The target was an HTH cro/C1-type domain-containing protein.

Target sequence: MKGDRGKYIDLKRLAENLGSLREQANLSIMGLEVVIGFSSDHLRQLENENNTVYPNTSTLSAFATLYDVTIDDLLKKKDVKLGSNLTLLNNFFTKHTLNDEYKFDKNSLPSFIKKHVLTLPQMIEGIRVSEIMKLFPDRNLNSKELSRELNRLYIKGIIDKFDKTGKGSVFFYRLKK

Starting minibinder: GPEEEKEEEIRNLRERLQLAQDFLQDAQREYDELDRFIRRNKSTSRRDKKELEFLEAEIAFYKEQIAQIKGNLAEVEAQ

Structure prediction before any mutation:
């Protein structure tokens, strides 16, 4: 029975705060694993609202140091915010400027598409994947990843997908009317 | 001419078929990994459950695309 320990550590609050702070820090789980040194499975577990595994003190201290908050903030505070002294985090991103996989999802390929692709004038009439890639040559876009992310937006009903020729060989993407 | 156009259409359809099959495989793998994670950790995360539901929709989407492309290939190859 773990009821007595539950009185002193709110694992649900901890999970919420760790997830919120990671998003604020612009870290993916993979990025967090690299910067803080804990396994991705353990990190996902601690951010799970139904987690039953208690972190040790060194784990809590590592998070508090990374995010520049107190352990008390991690365990108790509602709407916790990153602190102002984020030296470790800033050094990590300076070292890994090209590693998009270490960034939180909103600064990933989907976020790039939302900010830069969906705003293209060509999205009014329709654009194909190869044309998007030519417009952003310095981004090193992957055709398969871009196609899949655009298909995910189509499935969500955010954009349209159509075949100009009717033969099913080439698809274009455009904004919904 | 017409035979060259047919061969190009078949090639393009086969390329799209392979791509859709790759996406189906990727979406299925991601579904299985997330489903396993949710069950192992007894997660009630709304975000995780919504992503699982979306992966189901994505899998269904590519299964339909594959069926349509195979039908198109059969039609073109019969010409």

Every structure and binding outcome described here came from computational prediction, and none from measurement.

The first variant carried S43D, in the loop between the binder's helices, where S43 only grazed target N48. Predicted binding was essentially unchanged, and the starting design remained the baseline. The aspartate found no consistent partner on the target, so its added charge probably had little to act on.

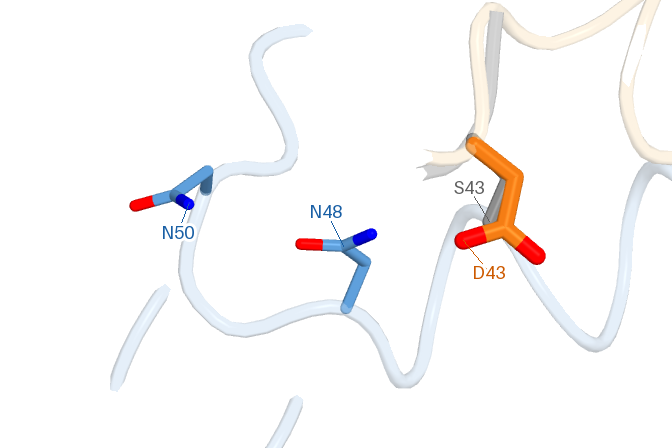
S43D with target N48 and N50; close-ups show the old side chain in gray, the new one in orange and target residues in blue. These views use one predicted model apiece and draw its polar contacts as dashes; some don't hold up in repeat predictions, and the text doesn't count them.

F61W enlarged an aromatic residue on binder helix 2 that lay against target N151, Y154 and I155. The modelled interface deteriorated sharply, and F61 was kept. The binder shifted, placing W61 against target H116, and binder D22 lost its salt bridge to target K144. The indole was probably too bulky for the helical surface that had accommodated the phenyl ring.

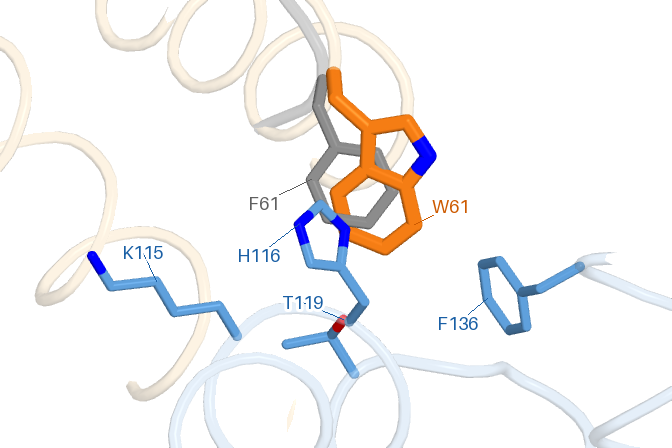
F61W with target K115, H116, T119 and F136, the old binder overlaid on the new pose.

K42A trimmed a binder loop lysine that had only marginal contact with target N50. By the score, the variant was level with the baseline, and it was not retained. A42 made no persistent contact. Removing both a long side chain and its charge to so little effect suggested that the lysine contributed little.

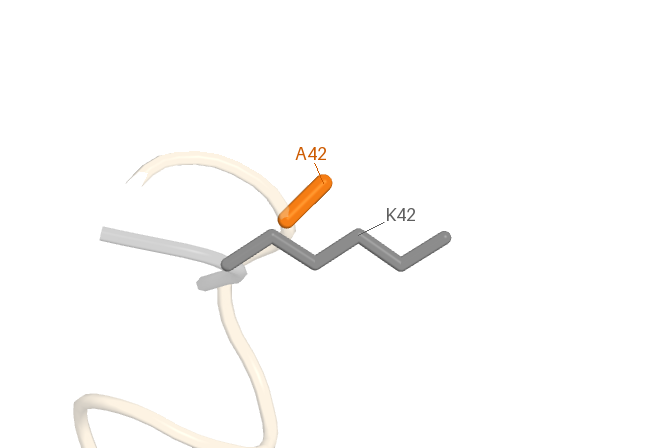
K42A, the old binder overlaid on the new pose, with no target residue near enough to draw.

On binder helix 1, F23H replaced a phenylalanine that rested against target K144, S147 and R148. The modelled interaction got stronger, and this variant became the baseline. H23 stayed against K144 and R148 and formed a hydrogen bond to S147, although binder D22 lost its salt bridge to K144. A smaller, more polar ring plausibly fitted better among these side chains, but this variant alone could not separate size from hydrogen bonding.

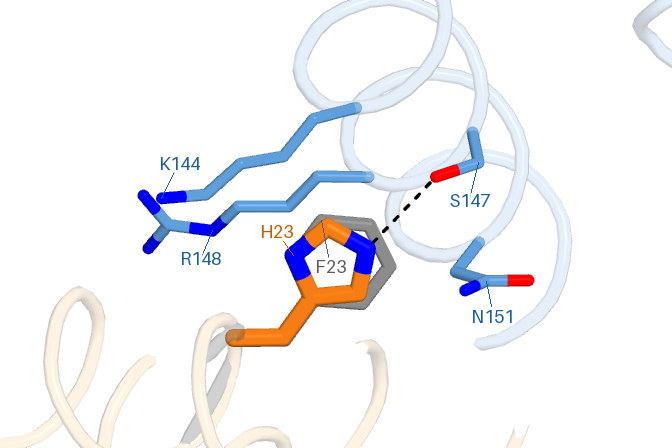
F23H with target K144, S147, R148 and N151, the old binder superposed on the new pose.

R47Y changed an arginine on binder helix 2 that leaned on target R44, bringing positive charges close together. The mutation was expected neither to help nor to hurt, so R47 stayed. The tyrosine lay against target N48 and hydrogen-bonded to it. Since trading apparent repulsion for a hydrogen bond brought no clear gain, this edge of the interface seemed to matter little.

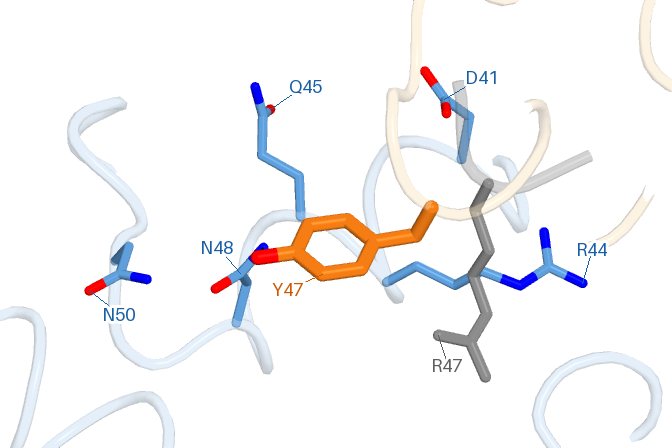
R47Y with target D41, R44, Q45, N48 and N50.

E9T put a short, neutral side chain on binder helix 1, where the glutamate had scarcely reached target K167. Predicted binding held about steady, and the baseline stood. T9 settled against K167, and binder R16 picked up contact with target G168. These additions along a target loop were apparently too modest to register.

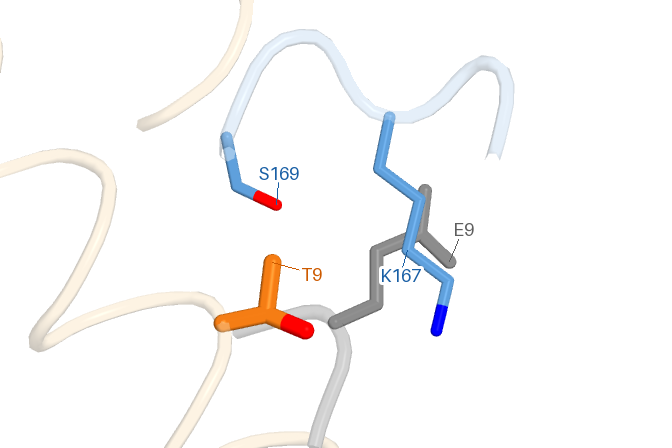
E9T with target K167 and S169.

H23Y returned to the binder histidine that contacted target K144 and R148 and hydrogen-bonded to S147. This variant was inferior by the score and was dropped. Y23 still lay against K144 and R148, but its hydrogen bond went to the backbone of K144. That lysine also changed salt-bridge partners, from binder D26 to binder D22. The larger ring may have crowded the site and disturbed the pairing around K144.

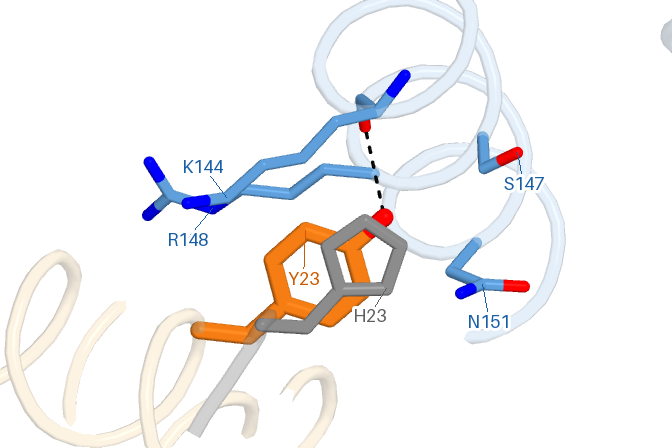
H23Y with target K144, S147, R148 and N151.

H23L exchanged the same histidine, with its hydrogen bond to target S147, for an aliphatic residue. The modelled interaction was about as strong as before, and H23 was kept. Leucine preserved the contacts with target K144 and R148 without the hydrogen bond, while binder F37 and Y62 gained packing against target D41 and N151, respectively. The hydrogen bond therefore looked dispensable, unless those gains offset its loss. Size offered the simplest reading, since H and L were both more compact than the less favored F and Y.

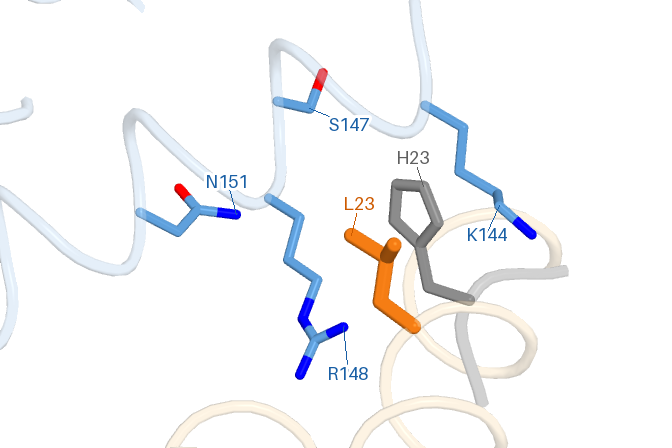
H23L with target K144, S147, R148 and N151.

S45G removed the side chain of a binder loop serine that brushed target D41. There was no appreciable change in predicted binding, and the mutation was not carried forward. The binder moved on the target, leaving G45 in faint contact with target N48. Glycine can loosen a loop, but neither residue appeared to anchor this one.

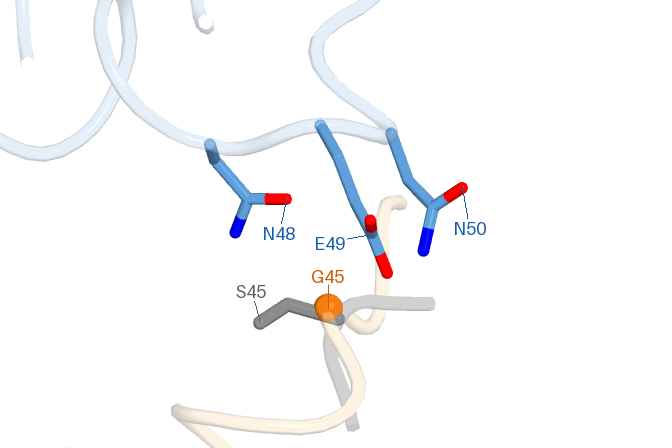
S45G with target N48, E49 and N50, the old binder overlaid on the new pose.

E58L altered a glutamate on binder helix 2 that formed salt bridges with target R148 and R152 and touched I155. Predicted binding was far weaker, so E58 remained. The variant could not be placed reliably on the target, leaving no new contacts to interpret. Leucine might have suited I155, but it could not balance the arginines' charge, and losing that pairing was the likely cause.

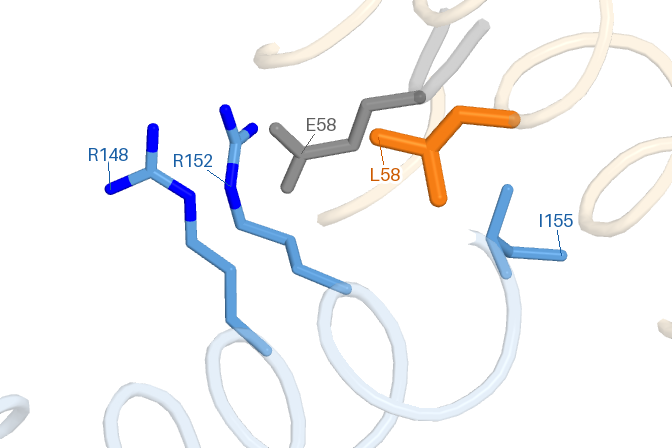
E58L with target R148, R152 and I155.

E9D shortened the binder glutamate at the fringe of target K167 while keeping its charge. The score did not meaningfully separate this variant from the baseline, which stayed in place. D9 lay against K167 and formed a salt bridge with it. As with threonine, closer contact brought no evident benefit, perhaps because an ion pair at the rim competes with water.

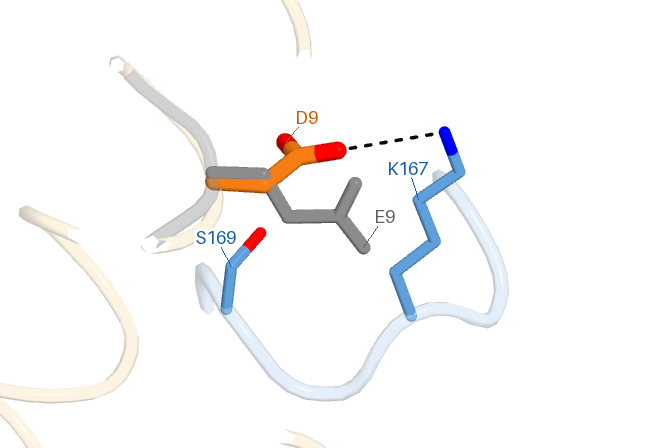
E9D with target K167 and S169, the old binder superposed on the new pose.

In D26Y, an aromatic ring replaced the aspartate on binder helix 1 that formed a salt bridge with target K144. The modelled interaction got much weaker, and the variant was discarded. The binder was repositioned, with Y26 against target L98 and binder F37 against target V34. Binder D22 paired with K144 instead, which did not rescue the design. Lost charge, added bulk or both could have unsettled the original arrangement.

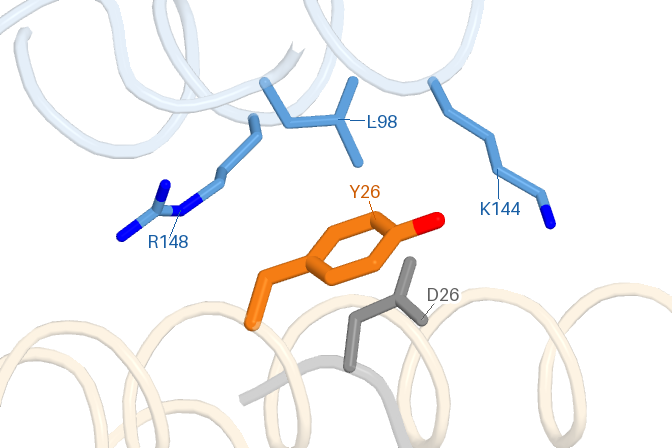
D26Y with target L98, K144 and R148.

R16N placed a short amide on binder helix 1, where the arginine had rested on target S169. The modelled interface improved, and R16N+F23H became the baseline. N16 hydrogen-bonded to the backbone of target G168 and S169 and lay against F171. On helix 2, binder Q65 gained contact with target F171, and binder N72 with target K167. Asparagine seemed to have the reach and polarity to engage this loop's backbone, and removing a positive charge near a lysine-bearing loop may also have contributed.

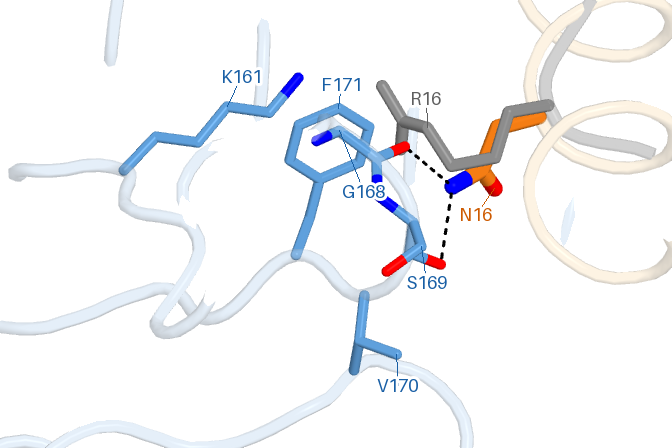
R16N with target K161, G168, S169, V170 and F171.

N16D kept the shape of that binder asparagine, which held the backbone of target G168 and S169 and touched F171, but made it an acid. The mutation was expected to hurt badly, and N16 was retained. D16 lost the hydrogen bonds and only skimmed S169 and F171. Also gone were binder E9's salt bridge to target K167 and the contacts of binder L13 and Q65 with target S169 and F171, respectively. A carboxylate cannot donate a hydrogen bond to a backbone carbonyl, so the amide's donor group was probably what this site required.

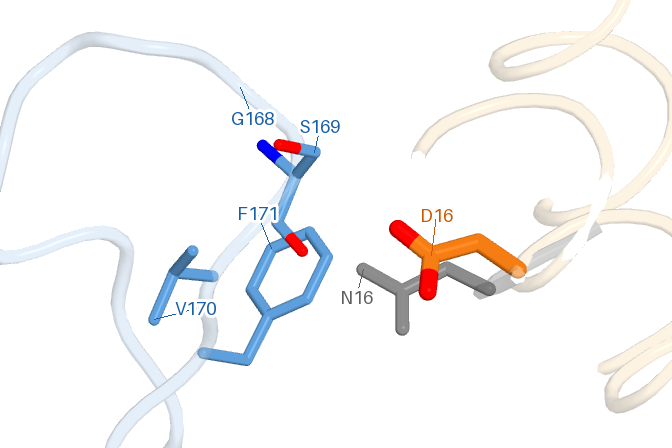
N16D with target G168, S169, V170 and F171.

N12R lengthened a residue on binder helix 1 that sat against target S169. The modelled interface neither improved nor deteriorated noticeably, and N12 stayed. Arginine kept the S169 contact and extended to target V170. The position apparently had room for a long, charged side chain but gained little from its reach.

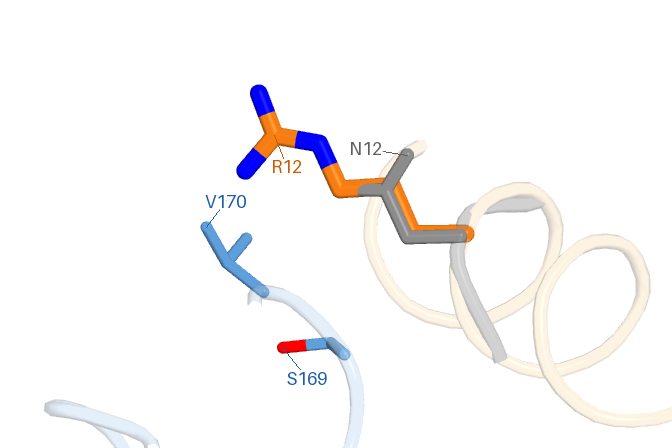
N12R with target S169 and V170, the old binder overlaid on the new pose.

D22E added a methylene to an aspartate on binder helix 1 that made only glancing contact with target K144. Predicted binding remained comparable, leaving the baseline as it was. The longer E22 reached K144 and formed a salt bridge. Because binder D26 already paired with that lysine, another acidic partner may have been redundant.

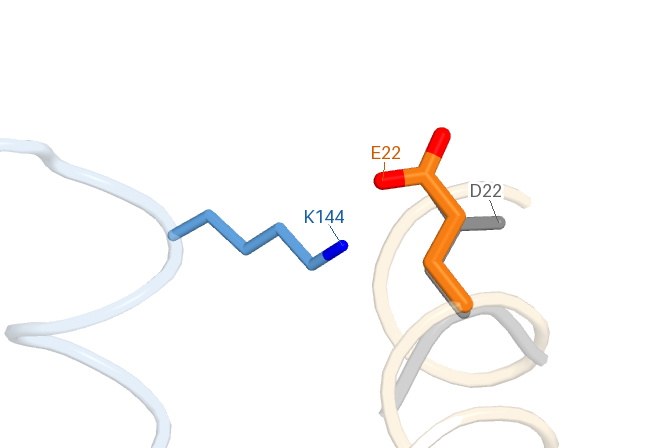
D22E with target K144.

L13I moved the branch point of a leucine on binder helix 1 that lay over target G168 and S169. This variant roughly tied with the baseline by the score and was not adopted. I13 contacted target K167 and S169, while binder Q65 lost contact with target F171. Either hydrophobic isomer seemed able to cover this part of the loop.

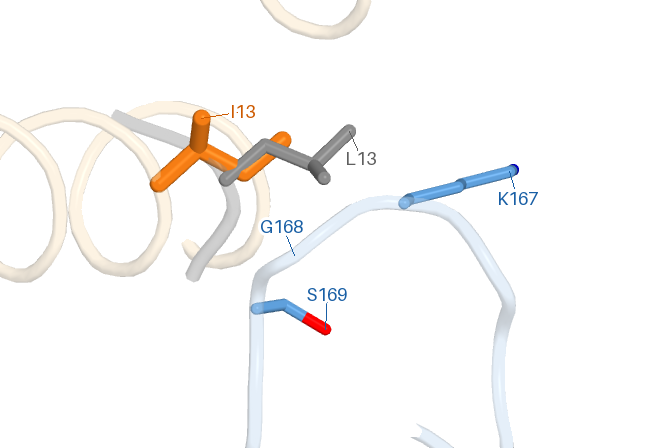
L13I with target K167, G168 and S169.

The best design overall was R16N+F23H. Its predicted binding was far stronger than that of the starting design, and its interface was modelled with confidence.

Final sequence: GPEEEKEEEIRNLRENLQLAQDHLQDAQREYDELDRFIRRNKSTSRRDKKELEFLEAEIAFYKEQIAQIKGNLAEVEAQ

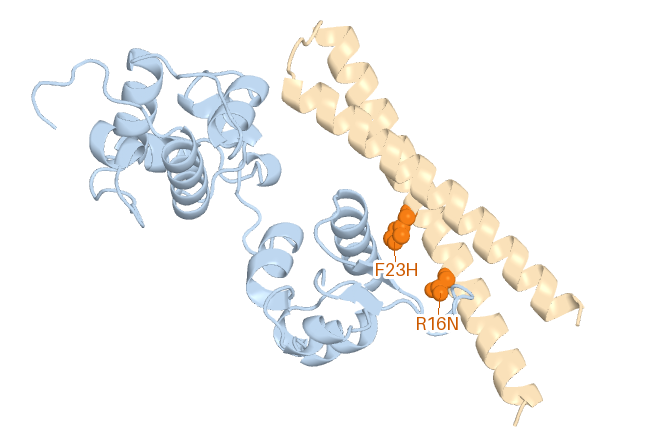
The final complex, with the target in pale blue, the binder in pale orange and the side chains changed by R16N+F23H as orange spheres.

Taken together, the predictions favored a binder that met the target's basic helical surface with well-placed acids. Binder E58 paired with target R148 and R152, and binder D26 with target K144; leucine at the former or tyrosine at the latter was very costly in the models. Binder position 23 did best with a compact side chain, H or L, against target K144 and R148, and position 61 favored phenylalanine over tryptophan against target N151, Y154 and I155. At the target's G168 to F171 loop, the preferred residue at binder position 16 was asparagine, a short, neutral amide able to hydrogen-bond to the backbone. Binder E30, E51, F54 and Y62 also contacted the helical surface, but their importance went untested.

The substitutions tried at binder positions 9, 12, 13, 22 and 47 and in the connecting loop made little predicted difference, even when they added a salt bridge or hydrogen bond. What the predictions argued against was removing the acids at binder positions 26 and 58, placing bulkier rings at 23 or 61, and putting a charged residue, especially aspartate, in place of the amide at 16.